Designing a nanobody against a replication protein O domain

The target is a Selenomonas protein containing a bacteriophage lambda replication protein O N-terminal domain, and the sequence used may cover only one domain.

Target sequence: MGNISIPTLGEEMELSFRRELAVVVGLNEAIFLHRLDQLLATVLCIHEDGHKWVCKTVEDWQREEFPFWSESTIKRIIGSLIQKDFVIAIKAEGKSSFDHTKAYTIDYERLDKFYRSLAYRFIAPKPYIMN

The site spans helix, strand and loop. It includes the target's helical residues between Lys75 and Gln83, strand residues such as Trp53, Val87 to Lys91 and Lys102, and loop residues such as Asp49, Asp85 and Glu93.

Starting nanobody: QVQLAESGGGLVQPGGSLRLSCSASGGSNRIYDMGWYRQAPGKQRELVASILLIGGGKTNYADSVKGRFTISRDNVEKRVYLEMNNLKPEDTAVYYCNADDGLDDYWGQGTQVTVSS

This is the structural model for those sequences.
Amino acid sequence: MGNISIPTLGEEMELSFRRELAVVVGLNEAIFLHRLDQLLATVLCIHEDGHKWVCKTVEDWQREEFPFWSESTIKRIIGSLIQKDFVIAIKAEGKSSFDHTKAYTIDYERLDKFYRSLAYRFIAPKPYIMN
Amino acid sequence: QVQLAESGGGLVQPGGSLRLSCSASGGSNRIYDMGWYRQAPGKQRELVASILLIGGGKTNYADSVKGRFTISRDNVEKRVYLEMNNLKPEDTAVYYCNADDGLDDYWGQGTQVTVSS
């Protein structure tokens, strides 16, 4: 990082994850979930009854968010999160059977249960926030 | 794997009615969405109606069937129904049940609906 012709680490989009979540769901899953959570705050394709969704194909996920994973890897990560009930994915409002766009959201009730379970065991996430 | 069992197709006269039924069984994942697609000879498969099996059961209909077709669900049996009223010759097609578990689509074998005088 000392070479002036080399970009700094701060010039590219950074991805994040929650450490304790990664222990339970896996590192890749935690990264995906964190990014989906960020996108749900800003990107919207369906907004009904207070629900927020992110609409993407697997190709969109790969090209736009995770170019370092293959599409098959992304599909496997999504499948893992669906199986663990952290992610919900439904068909986006499309009319063609060839339109593979899906709407993604997080089951925040499930996520809340996870963090409550963590706090019960030995580490309370809120007590660790010492301001 | 999810297995879909369809029923209710047949031959009817214009203006008639049919009721299609589809149930999903098997598979390890929750089914989030079920519905019906149709394919007429020489045409692409198109959405007819879909319904979510989560939440309040949001429906989606093709414009060509709105007001004539009604989709409904039975979440306990993982079953959906398509009530088709005021049928027209252009509704003639093979109707396919579809289920989506958030990862993959599953398709029934198809049932023929023929609207002819």

Numbering is sequential along each chain, with no antibody scheme applied. All structures are computed, and each outcome reflects how a structure prediction model scores the mutant's interface, with nothing measured. Each mutant is built on the current lead and compared with it. The first lead is the starting nanobody, which the model cannot place on the target with confidence.

1. What happens with asparagine in place of Gly102 and serine in place of Asp104, both in the binder's CDR3? Neither original residue has reliable contacts. Result: The mutant ranks lower. Its placement is also uncertain, so contacts cannot explain the drop.

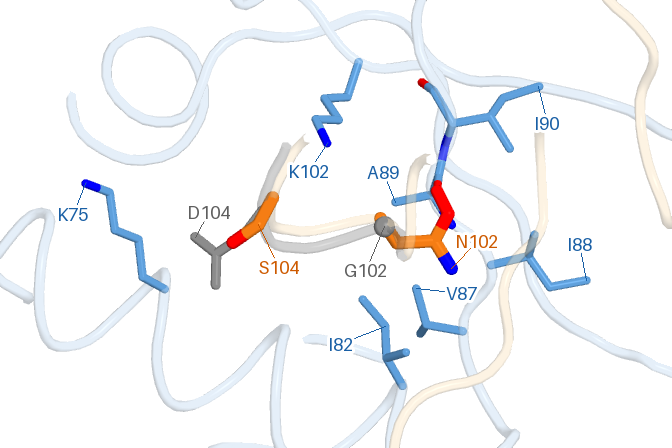
Binder Gly102 to Asn and Asp104 to Ser near target Lys75, Ile82 and Ala89, with old side chains gray, new ones orange and target residues blue. Each close-up shows one of several predicted models, with close polar atoms joined by dashes; a bond that most other predictions lack is treated as absent in the text.

2. What about arginine in place of Lys58 in CDR2, with serine in place of Asp100 in CDR3? Neither has a known partner on the target. Result: This pair is inferior by the score. The nanobody still lacks a dependable pose, leaving the cause unknown.

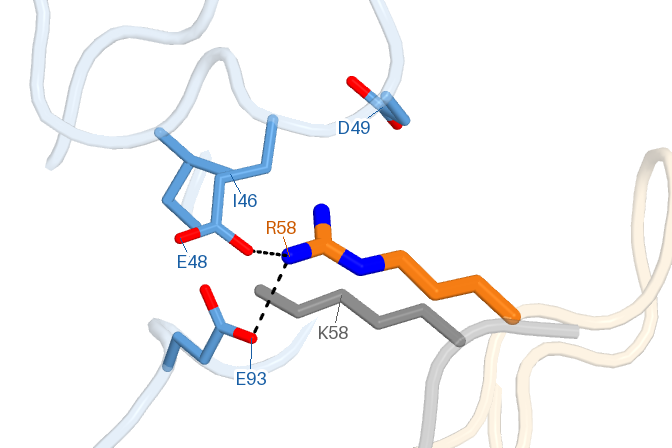
Binder Lys58 to Arg, with target Glu48, Asp49 and Glu93.

3. How does CDR3 respond to valine in place of Gly102 and asparagine in place of Asp104? The original contacts are again undefined. Result: The ranking falls, and no trustworthy interface emerges to show why.

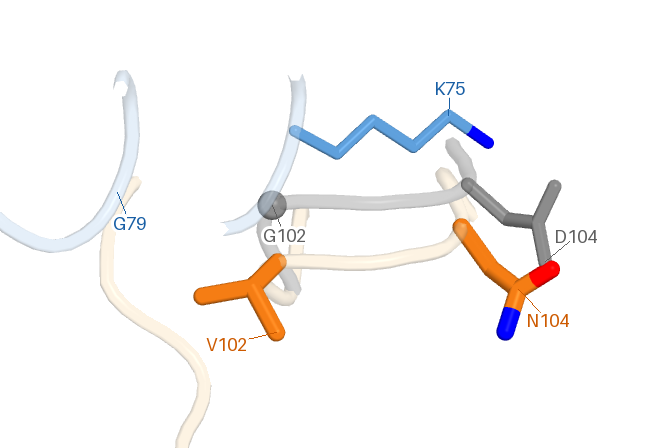
Binder Gly102 to Val and Asp104 to Asn near target Lys75 and Gly79, with the old binder overlaid on the new pose.

4. What comes of alanine in place of Tyr32 in CDR1 and arginine in place of Leu52 in CDR2? Neither old residue has an established contact. Result: The mutant ranks far higher and becomes the current lead, now with a defined pose. Arg52 forms a salt bridge with target Glu48, rests against target Ile90 and hydrogen-bonds to the backbone of target Lys91. Ala32 only grazes target Ala89 and Ile90. Arginine's long stem and charged tip plausibly suit this mixed surface, while removing tyrosine may make room, but the two effects are not separated.

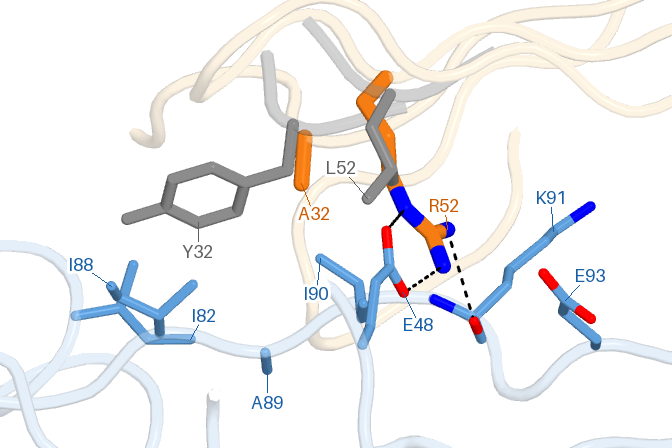
Binder Tyr32 to Ala and Leu52 to Arg, with target Glu48, Ala89, Ile90 and Lys91.

5. What follows from asparagine in place of Ser28 in CDR1 and glutamine in place of Gly102? Ser28 has no lasting contact, and Gly102 brushes target Ile82, Ala89, Lys102 and Tyr104. Result: Far superior by the score, this mutant takes over as the current lead. Gln102 packs against target Ile82 and Ala89 and hydrogen-bonds to the latter's backbone. Asn28 finds no regular partner, so the likelier contributor is glutamine, which can fill space between helix and strand while pairing its amide with the main chain.

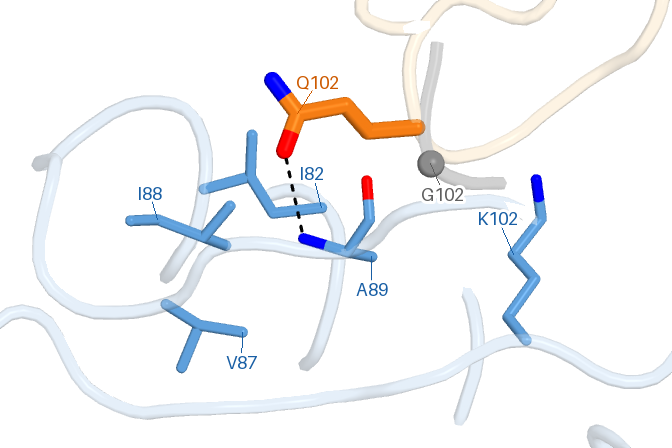
Binder Gly102 to Gln, with target Ile82, Ala89 and Lys102.

6. What is the effect of asparagine in place of Asp33 in CDR1 and arginine in place of Lys58? Asp33 hydrogen-bonds to the backbone of target Lys91, and Lys58 lies against target Glu48. Result: The mutant ranks far lower. Asn33 loses steady contact, while Arg58 forms salt bridges with target Glu48, Asp49 and Glu93. Losing Asp33 may be costly, although Arg58 also appears in the lower-ranked mutant 2. Added salt bridges do not guarantee a higher rank.

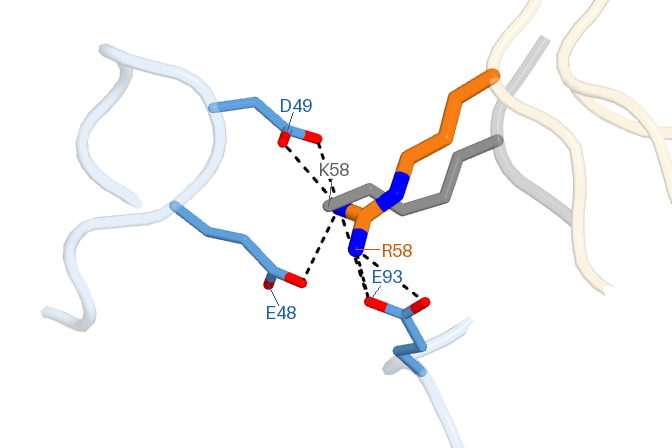
Binder Lys58 to Arg, shown with target Glu48, Asp49 and Glu93.

7. How does CDR2 fare with leucine in place of Gly55 and serine in place of Gly56? Neither glycine touches the target consistently. Result: The mutant ranks higher and is the new current lead. Leu55 settles against target Trp53 and Ile88, and Ser56 lightly meets target Asp49. Covering that hydrophobic patch probably helps, as may stiffening a glycine-rich loop. The gain comes although binder Asp33 and Arg52 both lose their hydrogen bonds to the target's Lys91 backbone.

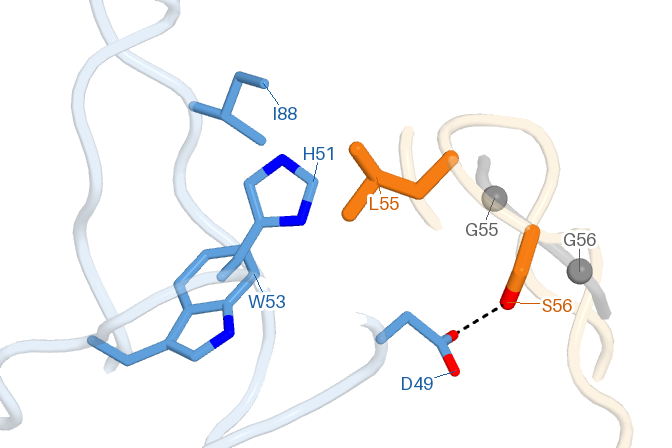
Binder Gly55 to Leu and Gly56 to Ser, with target Asp49, Trp53 and Ile88.

8. What happens with tryptophan in place of Asp100 and phenylalanine in place of Asp104? Asp100 packs against target Lys91 and forms a salt bridge with target Lys102, while Asp104 pairs with target Lys75. Result: By the score, the mutant is inferior. Trp100 spreads over target Ala89 to Lys91 and Lys102, but Phe104 has no stable partner. The pose shifts, and binder Asn29, Leu55 and Gln102 each lose some packing. Removing two acids that face lysines may cost more than the rings return.

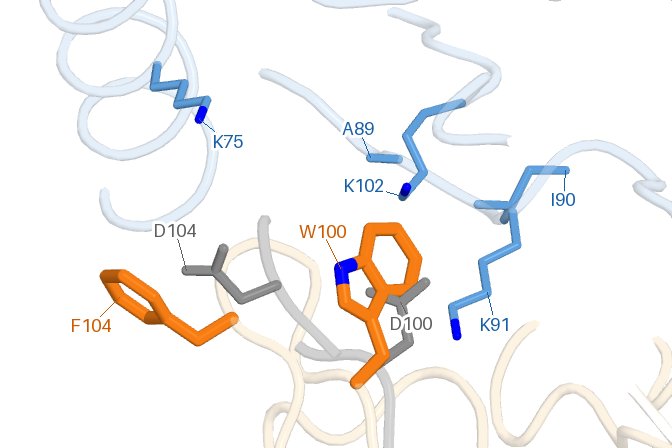
Binder Asp100 to Trp and Asp104 to Phe, with target Lys75, Lys91 and Lys102.

9. What if the substitutions of mutant 5 are reversed, with serine in place of Asn28 and glycine in place of Gln102? Asn28 skims target Gln83. Gln102 packs against target Ile82 and Ala89, bonds to the latter's backbone, and uses its own backbone to bond to target Lys102. Result: The reversal ranks lower. Ser28 has no steady contact and Gly102 only faint ones. Despite new CDR3 contacts elsewhere, the drop supports the inference that glutamine anchors this loop.

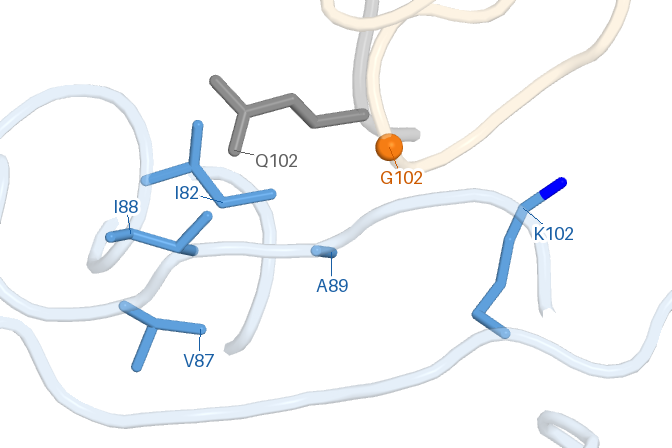
Binder Gln102 to Gly, with target Ile82, Ala89 and Lys102.

10. What about serine in place of Arg52 and tyrosine in place of Leu55? Arg52 now rests on target Ile90, and Leu55 on target Trp53 and Ile88. Result: A lower rank follows. Ser52 makes no lasting contact. Tyr55 hydrogen-bonds to target His51 and packs against it and Trp53, but leaves target Ile88. Uncovering the two isoleucines may outweigh the new bond.

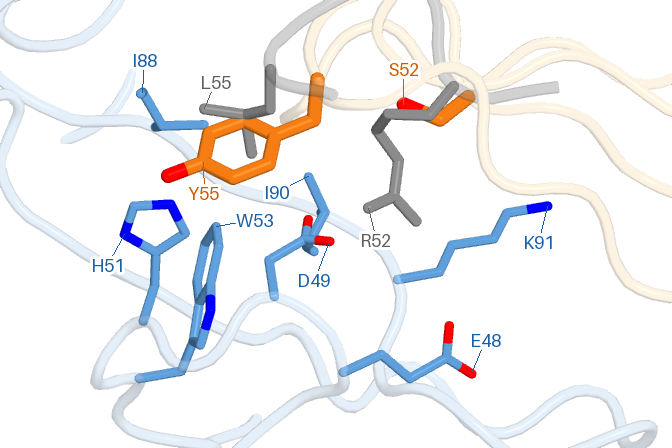
Binder Arg52 to Ser and Leu55 to Tyr, with target His51, Trp53, Ile88 and Ile90.

11. How does the design respond to leucine in place of Gln102 and valine in place of Leu103? Gln102 has its packing and hydrogen bonds at target Ile82, Ala89 and Lys102, while Leu103 lies along the target helix at Lys75, Gly79 and Ile82. Result: The mutant is far inferior by the score and can no longer be placed confidently. Leucine's side chain cannot hydrogen-bond and valine has a shorter reach, so either substitution could unseat CDR3.

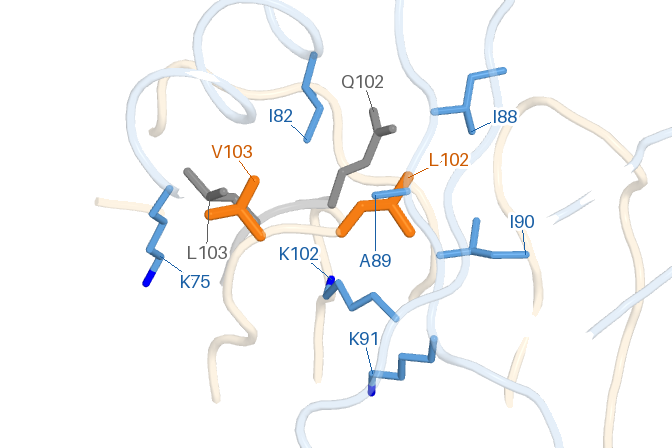
Binder Gln102 to Leu and Leu103 to Val, overlaid on the earlier design's pose, with target Lys75, Ile82 and Ala89.

12. What comes of proline in place of Leu55 and tyrosine in place of Lys58? Leu55 covers target Trp53 and Ile88, and Lys58 now forms a salt bridge with target Glu93. Result: This mutant ranks below the current lead. Pro55 keeps both partners and adds target His51, but Tyr58 scarcely reaches Glu93. The lost charge pair is a plausible cause, though proline could also strain the loop.

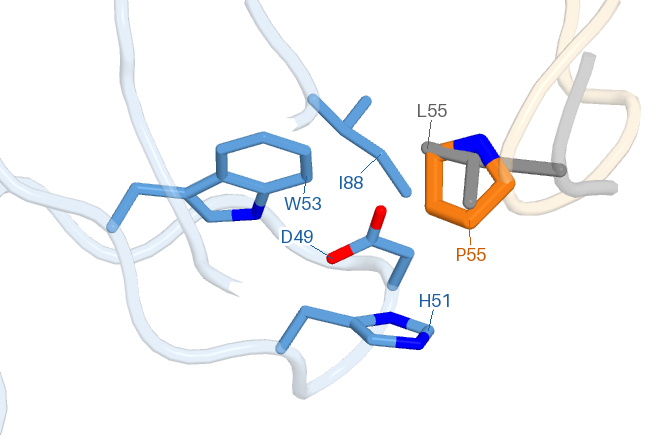
Binder Leu55 to Pro, with target His51, Trp53 and Ile88.

13. What happens in CDR1 with lysine in place of Asn28 and threonine in place of Asn29? Asn28 grazes target Gln83, and Asn29 leans on target Ile82. Result: The rank is about the same, and the current lead stays. Lys28 packs against target Gln83, and Thr29 against target Ile82 and Gln83. This edge of the interface seems to accept different polar side chains without rewarding the added contact.

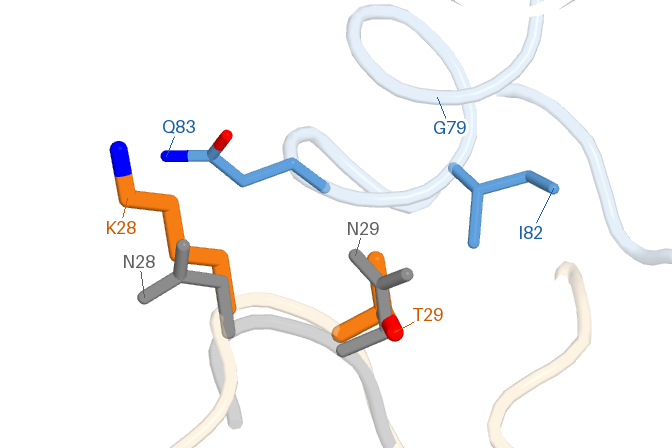
Binder Asn28 to Lys and Asn29 to Thr, with target Ile82 and Gln83.

14. What is the effect of tyrosine in place of both Asp100 and Leu103? Asp100 engages target Lys91 and Lys102, and Leu103 covers target Lys75, Gly79 and Ile82. Result: The two designs are roughly level, so the current lead is kept. Tyr100 lies across target Ala89 to Lys91 and Lys102, while Tyr103 keeps target Lys75 and Gly79. Ring packing and new CDR1 contacts may offset the missing salt bridge and other losses. Asp100 thus appears replaceable, hinting that losing Asp104 matters in mutant 8.

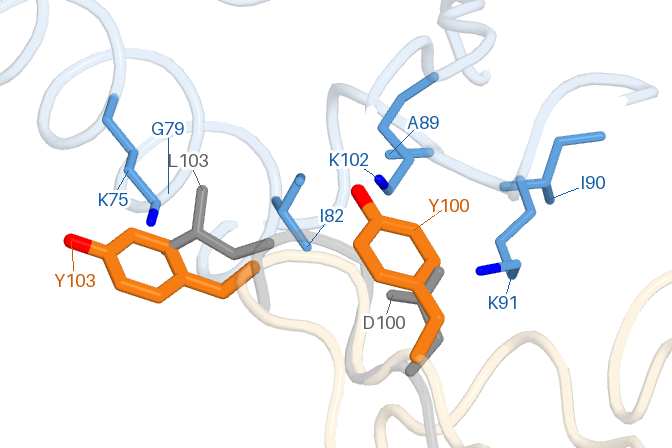
Binder Asp100 to Tyr and Leu103 to Tyr, with target Lys75, Gly79, Lys91 and Lys102.

15. What about methionine in place of Leu55 and isoleucine in place of Leu103? The first leucine sits on target Trp53 and Ile88, the second on target Lys75, Gly79 and Ile82. Result: The score finds this mutant inferior. Met55 trades target Ile88 for His51, and Ile103 trades target Lys75 for Ile78. Salt bridges from binder Arg30 to target Asp85 and binder Lys58 to target Glu93 also disappear. Both replacements are hydrophobic, so shape probably matters too.

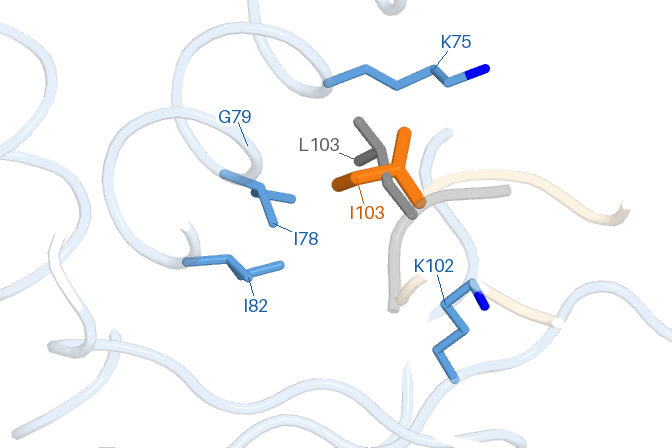
Binder Leu103 to Ile, with target Lys75, Ile78, Gly79 and Ile82.

16. What follows from glycine in place of Ser56 and leucine in place of Asp100? Ser56 just reaches target Asp49, and Asp100 meets target Lys91 and Lys102. Result: The ranking drops far below the current lead's. Gly56 loses contact, while Leu100 packs against target Ile90, Lys91 and Lys102 without a salt bridge. Tyr100 also lacks that bridge, so these contacts do not fully explain the fall. Leucine may compensate less well than a ring, or glycine may loosen CDR2.

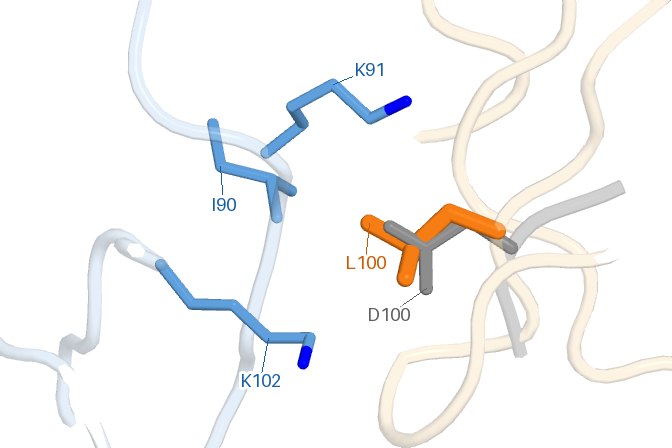
Binder Asp100 to Leu, with target Ile90, Lys91 and Lys102.

17. How does the nanobody fare with phenylalanine in place of Asn29 and threonine in place of Leu103? Both old residues touch target Ile82, and Leu103 also covers target Lys75 and Gly79. Result: It ranks lower. Phe29 finds no consistent partner, and Thr103 only skims the helix. Binder Arg30 gains packing on target Ile82 and Gln83, but small, polar threonine probably leaves the helix poorly covered.

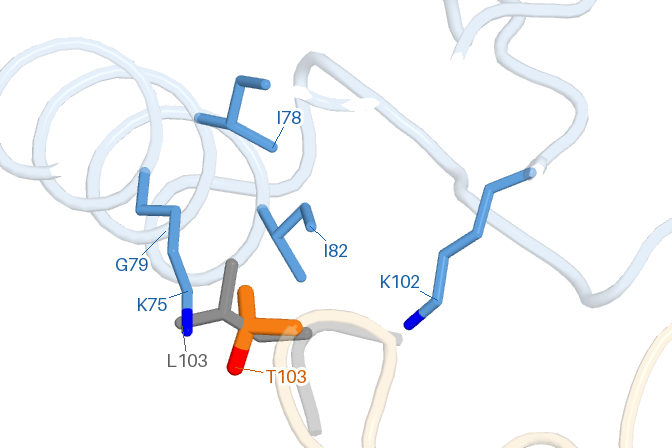
Binder Leu103 to Thr, with target Lys75, Gly79 and Ile82.

18. What happens in CDR3 with threonine in place of Asp100 and asparagine in place of Asp105? Asp100 packs against target Lys91 and pairs with target Lys102, while Asp105 forms a salt bridge with target Lys91. Result: The mutant is far inferior by the score. Neither new residue holds a contact, and binder Asn98 loses its hydrogen bond to target Lys91. Removing both charges with no packing in return probably releases this part of the loop.

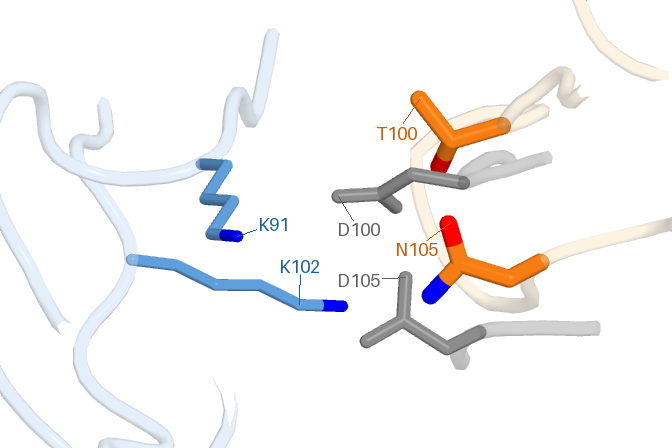
Binder Asp100 to Thr and Asp105 to Asn, with target Lys91 and Lys102.

The best design overall is mutant 7, which carries Asn28, Ala32, Arg52, Leu55, Ser56 and Gln102. It ranks far higher than the start and has a confident predicted interface, though real binding is untested.

Final nanobody: QVQLAESGGGLVQPGGSLRLSCSASGGNNRIADMGWYRQAPGKQRELVASIRLILSGKTNYADSVKGRFTISRDNVEKRVYLEMNNLKPEDTAVYYCNADDQLDDYWGQGTQVTVSS

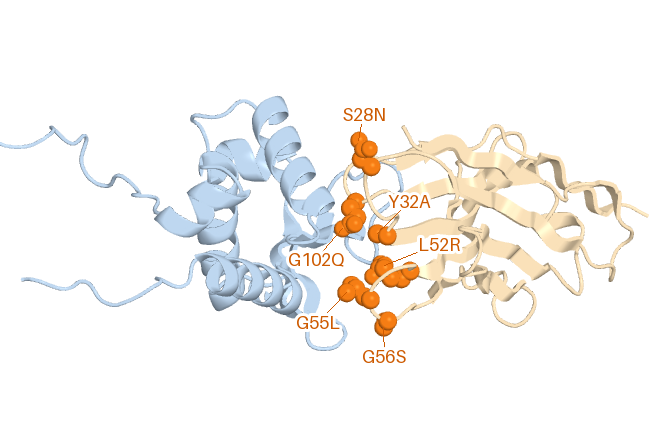
The whole final complex, with the target pale blue, the binder pale orange and side chains that differ from the start as orange spheres.

What does this target want from a binder? Since substitutions come in pairs, each positional preference is an inference. In CDR3, the predictions favor glutamine at 102, to pack on target Ile82 and Ala89 and bond to the strand backbone, and leucine at 103 along the helix. They favor acids at binder 100, 104 and 105, facing target Lys102, Lys75 and Lys91 respectively, although tyrosines at 100 and 103 together are tolerated.

In CDR2, they favor arginine at 52 on target Ile90, alongside alanine at 32 in CDR1, leucine at 55 over target Trp53 and Ile88, serine at 56, and lysine at 58 facing target Glu93. Binder Asn29, Arg30, Tyr37 and Asn98 add contacts with target Ile82, Asp85, Ser97 and Lys91 respectively.

The predictions argue against removing two CDR3 acids at once, glycine or leucine at binder 102, and the beta-branched valine, isoleucine or threonine at 103. They also discourage adding salt bridges or bulk at the expense of contacts already in place.